Mutational analysis of a minibinder against archaeal ribosomal protein L6

The target was the archaeal 50S ribosomal protein L6.

Target sequence: MKEEIKKEMELPEGVSATLEGNILIIKGKKGENKRNFVYPGLKIEIVGNKIVMGFMKSTKREKKVISTYEAHINNMIKGVTEPFVYKMKICSGHFPMNVSVNGKKVIVKNFLGEKCPREANLIEGADVKINGTEILITSCSKENAGQTAARIEKLCNIKNKDIRIFQDGIYITEKPKIVFK

Starting binder sequence: SEEERIREYIEMFEVLMRRIYKKYGAEIAEEQLERYKDLLREKFRGEARERAIRLAEELFRELMRYFRENQ

Predicted starting complex, target first:
Amino acid sequence: MKEEIKKEMELPEGVSATLEGNILIIKGKKGENKRNFVYPGLKIEIVGNKIVMGFMKSTKREKKVISTYEAHINNMIKGVTEPFVYKMKICSGHFPMNVSVNGKKVIVKNFLGEKCPREANLIEGADVKINGTEILITSCSKENAGQTAARIEKLCNIKNKDIRIFQDGIYITEKPKIVFK
Amino acid sequence: SEEERIREYIEMFEVLMRRIYKKYGAEIAEEQLERYKDLLREKFRGEARERAIRLAEELFRELMRYFRENQ
Repeated sequence: MKEEIKKEMELPEGVSATLEGNILIIKGKKGENKRNFVYPGLKIEIVGNKIVMGFMKSTKREKKVISTYEAHINNMIKGVTEPFVYKMKICSGHFPMNVSVNGKKVIVKNFLGEKCPREANLIEGADVKINGTEILITSCSKENAGQTAARIEKLCNIKNKDIRIFQDGIYITEKPKIVFK
Repeated sequence: SEEERIREYIEMFEVLMRRIYKKYGAEIAEEQLERYKDLLREKFRGEARERAIRLAEELFRELMRYFRENQ
């Protein structure tokens, strides 16, 4: 059965939304998020303080898509007021690793005594702060925060690990909570 | 302070031990406890050493109890 389906998402006080073609831009106190929403038959519009999204005729596929997009939009709204936070812990034993950020890269020196530094490019829109052995990652974008944390964790991957060797590395210790409306 | 150093080492131990247990199980985790105690013996002396080792052992027992109860 094909039937109309519609979702409405309220913008909290201090949060605004605009559309530039298929790109939804959500702005708030802590920054902005933007995302391209393209699917045949999908209609998105901004009515007052609400984002209204729907299909005139829907199948199970459209119902799944609209639920996924609703979650994305709600996370975009949340992120511009209460950014997503990952916490990580620098864990080293014999070889104290030096972890630093130079704006565009995270650099790990002396990992397991290695002379060549390990580096990863940071994702624009995610902020990385290092305080002692703790790393704080914040972003208005859930995806950018998570991907940044994953890149940092992967810096210390070791090929052909001996499972009896101590596991130095940089590990995620706290993930953001997901809010569903 | 040395108390802060001890706390940092025990926090690192907890992070590592949770990962080791999940990946490799209790037998490997116990082996890693003994290796970590050797590290603490290198990094601390006197009463600080004894306390760091005691805290690591206490934390290990609490973690093993937790993992068994939440299998």

All structures and changes in binding reported here were computed predictions, not measurements.

Mutant 1. I20Y/L40I changed the binder's Ile20, which lay against target Gln167 from helix 1, and Leu40 in helix 2, which had no lasting target contact. Predicted affinity rose, and this mutant became the incumbent, the design on which further mutations were made. Tyr20 kept the Gln167 contact and hydrogen-bonded to the backbone of target Ile163, while binder Tyr36 gained a hydrogen bond to Gln167. Ile40 stayed off the interface. Tyrosine's reach and hydroxyl may have helped, but the mutations were not tested separately.

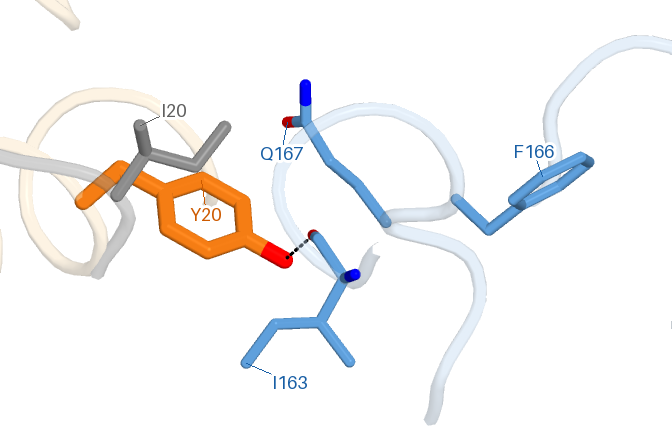
I20Y with target Ile163, Phe166 and Gln167; the old side chain is gray, the new one orange and target residues blue. The close-ups each come from a single predicted structure, whose polar contacts are dashed; some don't hold up in repeat predictions, and the text doesn't count them.

Mutant 2. Q32L/E42W replaced two polar residues of helix 2: Gln32, hydrogen-bonded to target Gln167 and the Arg164 backbone, and Glu42, hydrogen-bonded to target His94. The mutant came out far behind in the prediction. It could not be placed reliably on the target. Neither hydrophobic replacement could reproduce the original polar chemistry, a plausible cause, although either mutation might have dominated.

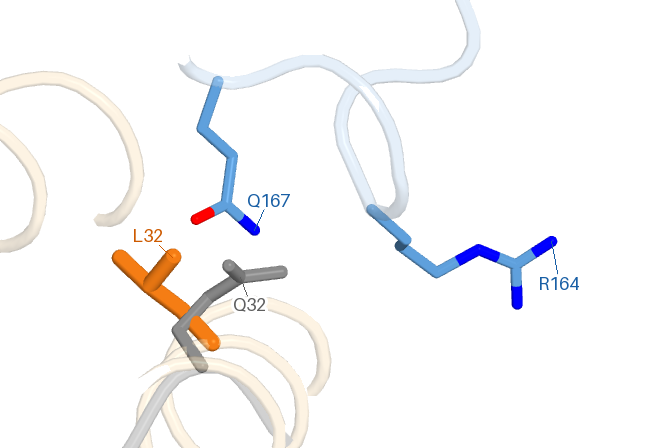
Q32L with target Arg164 and Gln167.

Mutant 3. K43Q altered a helix 2 lysine that rested against target His94 and hydrogen-bonded to its backbone. Predicted affinity fell. Gln43 only grazed His94, and binder Tyr36 lost its hydrogen bond to target Gln167. Glutamine was probably too short to reach the backbone as lysine had.

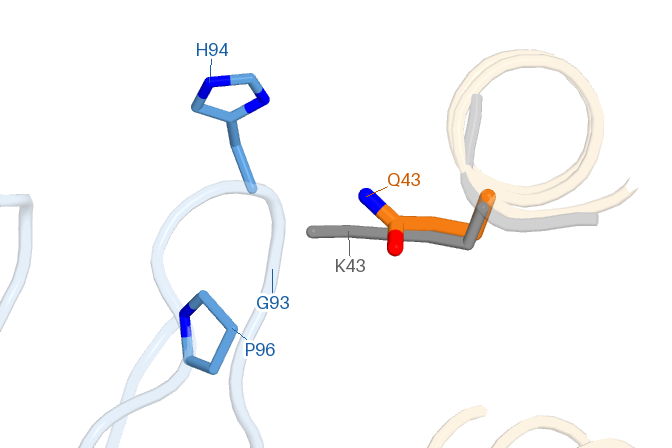
K43Q with target Gly93, His94 and Pro96.

Mutant 4. Y36F removed the hydroxyl from Tyr36 in helix 2, which leaned on target Gln167 and hydrogen-bonded to it. The result was a poorer predicted binder. Phe36 made no persistent target contact, and binder Gln32 lost its bond to the target Arg164 backbone. The hydroxyl appeared to be what held this ring against its polar partner.

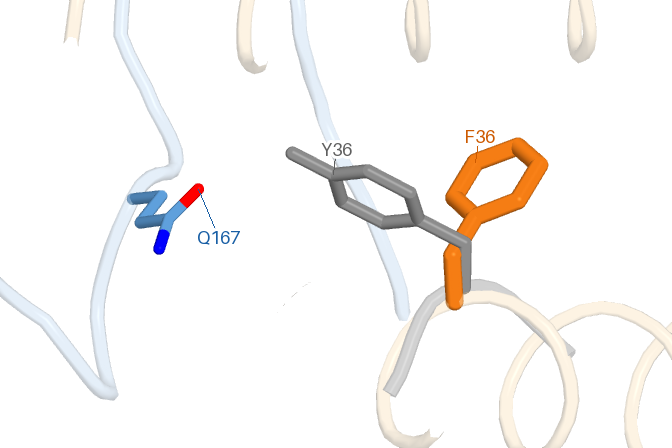
Y36F with target Gln167.

Mutant 5. K43R exchanged the lysine bonded to the target His94 backbone for another positive residue. The mutant finished behind the incumbent in the prediction. Arg43 hydrogen-bonded to the backbones of target Gly93 and His94 and touched Pro96, but binder Gln32 and Tyr36 lost their bonds to target Arg164 and Gln167, respectively. Accommodating the larger group may have shifted helix 2 at the expense of those contacts.

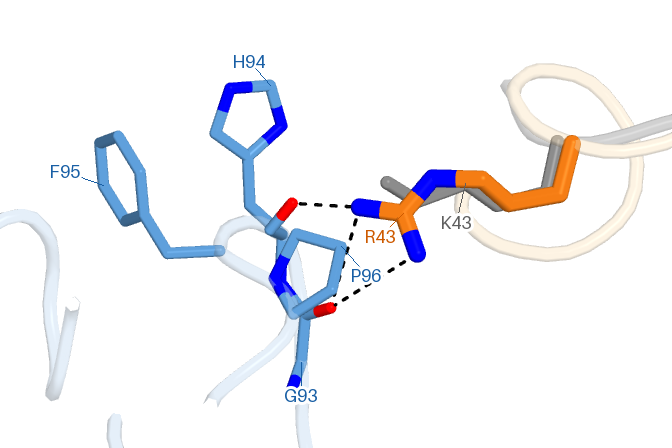
K43R with target Gly93, His94, Phe95 and Pro96.

Mutant 6. L16F/E30D enlarged Leu16 in helix 1, which nestled among target Cys91, Gln167 and Tyr171, and shortened Glu30, a helix 2 residue outside the interface. Predicted affinity fell. Phe16 lay against target Ile165 and Phe166 instead, and binder Tyr20 lost its bond to the target Ile163 backbone. Asp30 remained out of contact. The ring was probably too bulky for the leucine's site, though an effect of E30D could not be excluded.

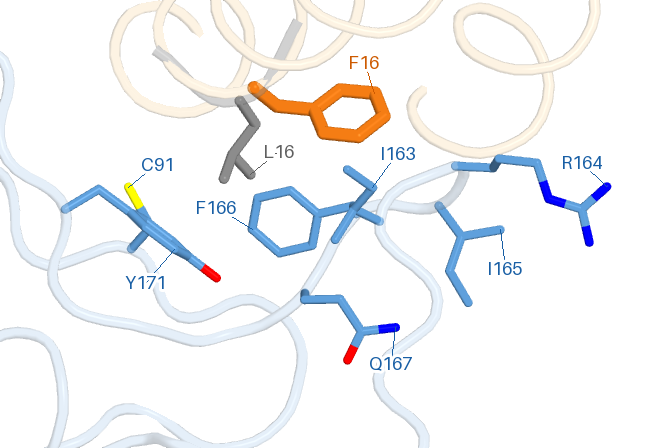
L16F with target residues including Cys91, Ile165, Phe166, Gln167 and Tyr171.

Mutant 7. I28D/K43Q changed Ile28, which touched target Arg164 from the loop between helices 1 and 2, together with Lys43, the partner of target His94. Predicted affinity was essentially unchanged, and the incumbent was retained. Asp28 and its neighbor Glu27 formed salt bridges with Arg164, whereas Gln43 left the target, and binder Tyr20 and Tyr36 lost hydrogen bonds. Because K43Q alone had been unfavorable, the new charge pairing may have offset its cost.

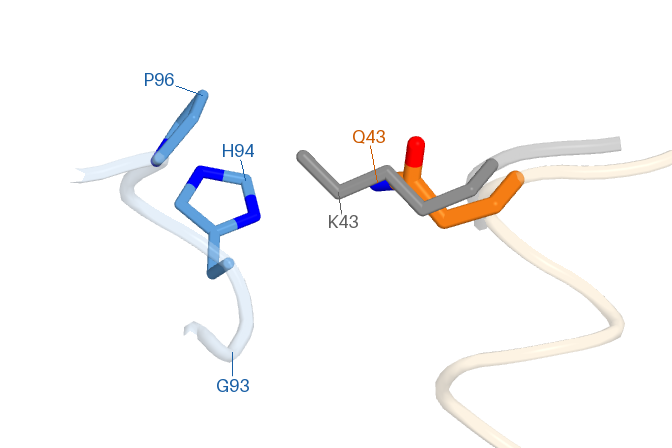
K43Q with target Gly93, His94 and Pro96.

Mutant 8. E8K reversed the charge of Glu8 in helix 1, which only brushed target Lys89 and Thr133. Predicted affinity fell sharply. No trustworthy bound arrangement emerged. The faint original contacts did not explain so large an effect, but repulsion between the new lysine and target Lys89 was a plausible cause.

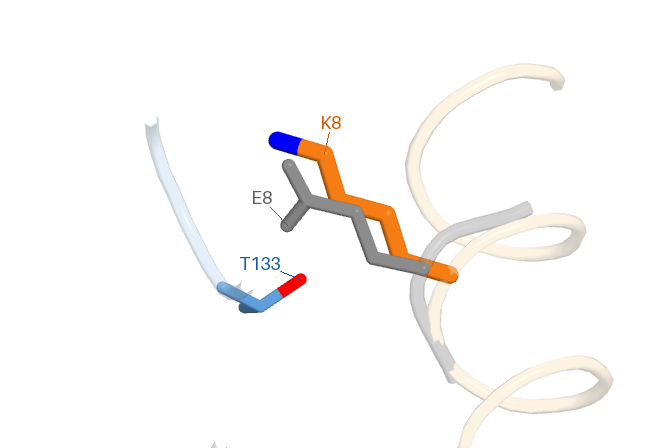
E8K with target Thr133.

Mutant 9. I28E replaced only the loop isoleucine lying against target Arg164. This mutant came out ahead in the prediction and became the incumbent. Both Glu28 and binder Glu27 formed salt bridges with Arg164. Tyr20 lost its contacts with target Ile163 and Gln167, and Tyr36 its hydrogen bond to Gln167. Pairing an acidic loop with the arginine apparently outweighed those losses, consistent with the interpretation of mutant 7.

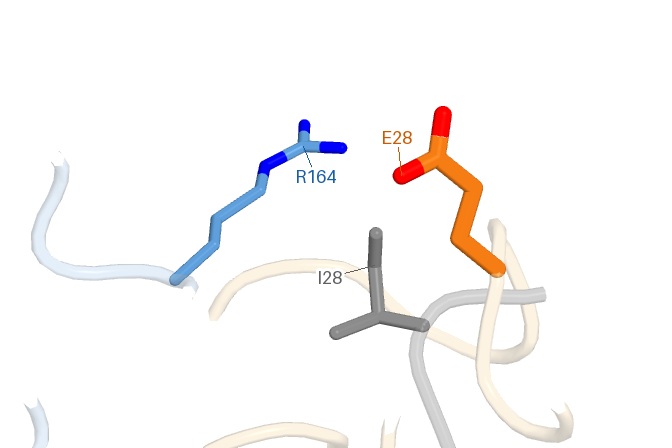
I28E with target Arg164.

Mutant 10. E8D/K43R shortened Glu8, at the fringe of target Lys89 and Thr133, and replaced the lysine bonded to the target His94 backbone. It was a poorer predicted binder than the incumbent. Asp8 formed a salt bridge with Lys89 and a hydrogen bond with Thr133, and Arg43 bonded to the target Gly93 and His94 backbones. These added contacts did not account for the decline. K43R had been unfavorable alone and may have been so again, leaving the effect of E8D unresolved.

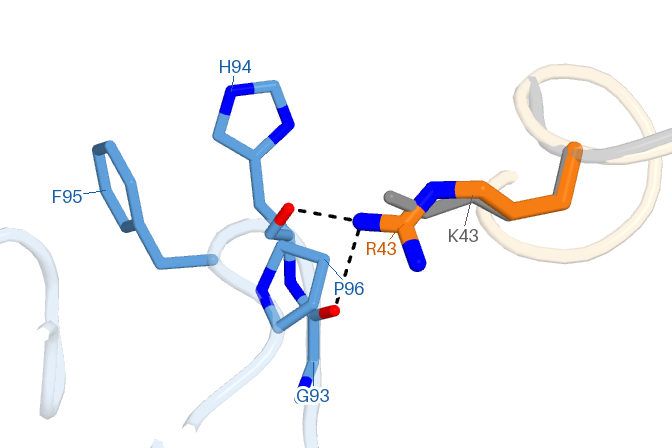
K43R with target Gly93, His94, Phe95 and Pro96.

Mutant 11. S1G removed the side chain of the binder's N-terminal serine, which did not engage the target. The prediction showed no appreciable change, and the mutation was not kept. Gly1 was likewise out of contact, suggesting that this terminal side chain mattered little.

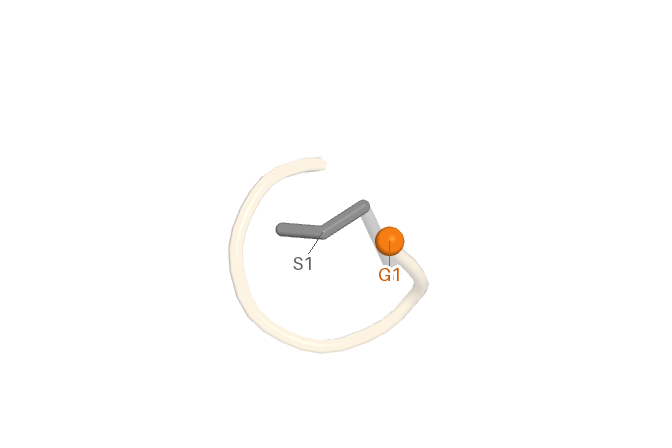
S1G, with no target residue near enough to draw.

Mutant 12. K22R/A26S changed Lys22 in helix 1 and Ala26 in the following loop, neither in regular contact with the target. The mutant finished about level with the incumbent in the prediction and was set aside. Arg22 and Ser26 also stayed clear of the target, which probably explained the tolerance of these conservative mutations.

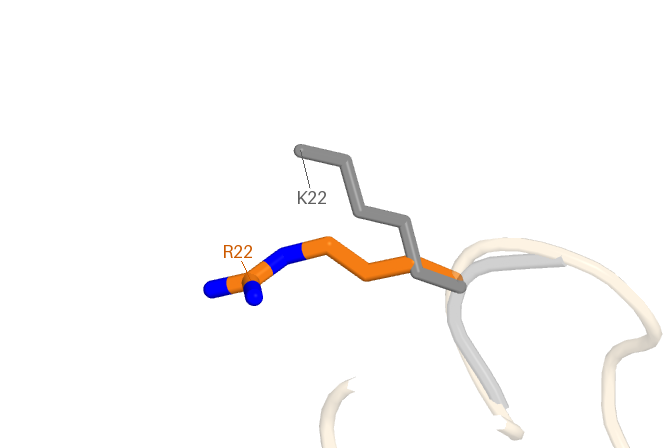
K22R, with no target residue near enough to draw.

Mutant 13. E8T/L39A neutralized Glu8, in light contact with target Lys89 and Thr133, and truncated Leu39 in helix 2, which covered target Gly93. A much poorer predicted binder resulted. Thr8 only skimmed Thr133, and Ala39 no longer reached the target. Glycine leaves backbone exposed for a large side chain to cover, so losing the leucine may have been costly, as may losing the negative charge near Lys89. The two effects were not separated.

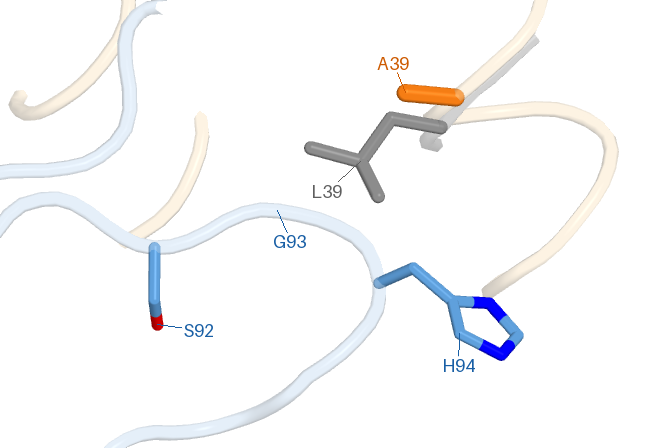
L39A with target Ser92, Gly93 and His94.

Mutant 14. M17I/A29S altered Met17 in helix 1 and Ala29 in helix 2, both lacking sustained target contacts. Predicted affinity rose, and the mutant became the incumbent. Neither new residue engaged the target, but binder Arg35 gained a hydrogen bond to the target Arg164 backbone, and Tyr36 again lay against target Gln167 and bonded to it. Binder Gln32 lost its bonds to both. The mutations may have acted indirectly by adjusting how the helices sat together, although neither could be credited individually.

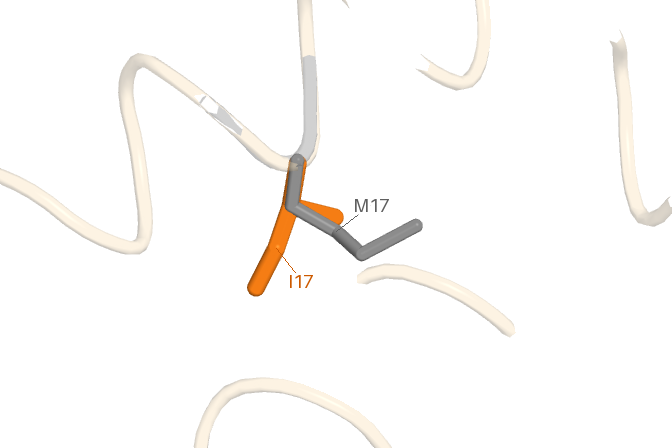
M17I, with no target residue near enough to draw.

Mutant 15. R35F/K43R replaced Arg35 in helix 2, which bonded to the target Arg164 backbone and rested on Ile165, and Lys43, which bonded to the target His94 backbone. Predicted affinity fell steeply. Phe35 made only glancing contact with target Ile165 and Gln167, Arg43 again bonded to Gly93 and His94, and binder Glu27 lost its salt bridge to Arg164. Phenylalanine's inability to donate a side-chain hydrogen bond probably added to the penalty seen earlier for K43R.

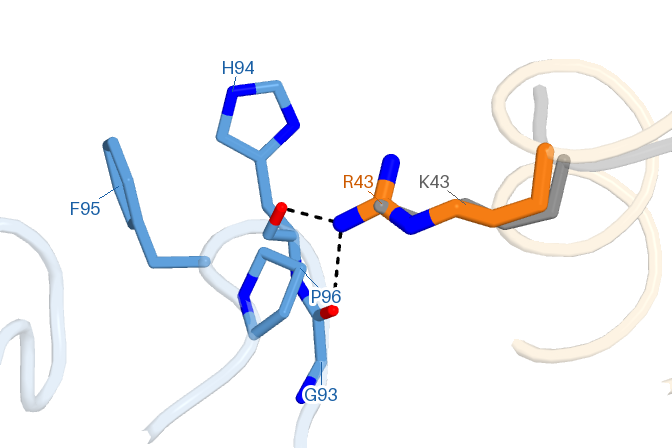
K43R with target Gly93, His94, Phe95 and Pro96.

Mutant 16. R35K/Y36H changed the same arginine, the partner of target Arg164 and Ile165, and the adjacent tyrosine bonded to target Gln167. The prediction placed this mutant far behind the incumbent. Lys35 bonded to the Arg164 and Ile165 backbones and His36 to Gln167, but neither kept its predecessor's close packing. Binder Glu27 lost its salt bridge and Lys43 its backbone bond, although Gln32 regained its hydrogen bonds. Hydrogen bonding alone seemed insufficient here, with the smaller side chains perhaps fitting the surface less well.

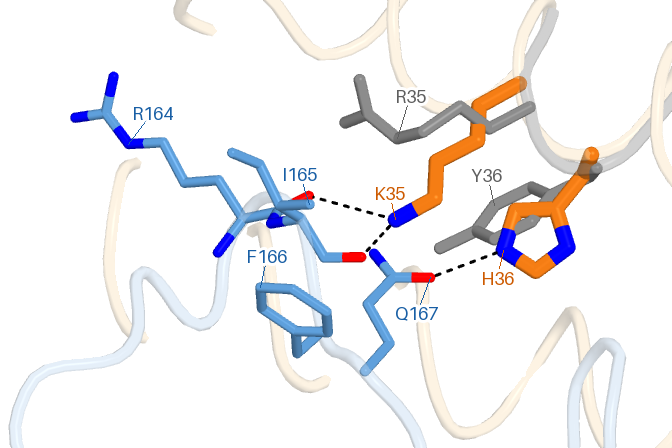
R35K/Y36H with target Arg164, Ile165, Phe166 and Gln167.

The best design overall was mutant 14, which carried M17I/I20Y/I28E/A29S/L40I. It was a far better predicted binder than the starting design, and its interface was modelled with confidence.

Final binder sequence: SEEERIREYIEMFEVLIRRYYKKYGAEESEEQLERYKDLIREKFRGEARERAIRLAEELFRELMRYFRENQ

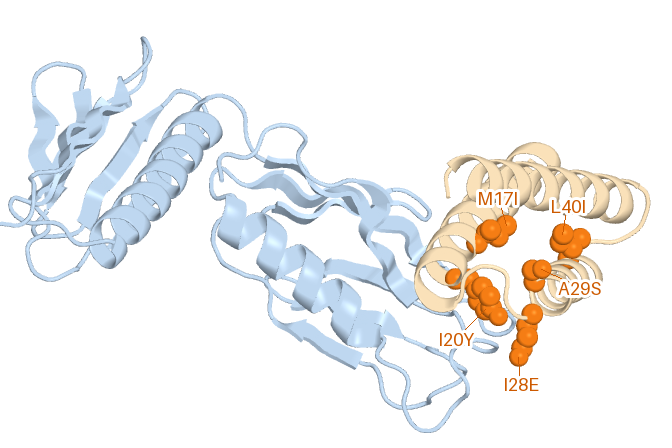
The final complex, with the target pale blue, the binder pale orange and side chains that differ from the start as orange spheres.

Taken together, the predictions favored a hydrophobic face on binder helix 1, where Met12, Val15 and Leu16 covered the target patch around Cys91 and Tyr171. It was flanked by salt bridges from Glu11 to target Lys89 and from Arg19 to target Glu153. Of these positions only 16 was varied, and the phenylalanine-containing mutant fared worse. Around target Arg164, the favored binder combined an acidic loop, Glu27 and Glu28, with the aromatic rings of Tyr20 and Tyr24.

On helix 2, the predictions favored side chains that both reached the target and hydrogen-bonded to it: Arg35 for the target Arg164 backbone, Tyr36 for Gln167, and Glu42 and Lys43 for His94, with the nonpolar Leu39 covering Gly93. Binder Ile17, Ser29 and Ile40 accompanied gains without contacting the target. The predictions disfavored lysine at binder position 8, phenylalanine at 36, and glutamine or arginine at 43, as well as the pairs Q32L/E42W, E8T/L39A, R35F/K43R and R35K/Y36H. Even conservative mutations that added local hydrogen bonds could lower predicted affinity.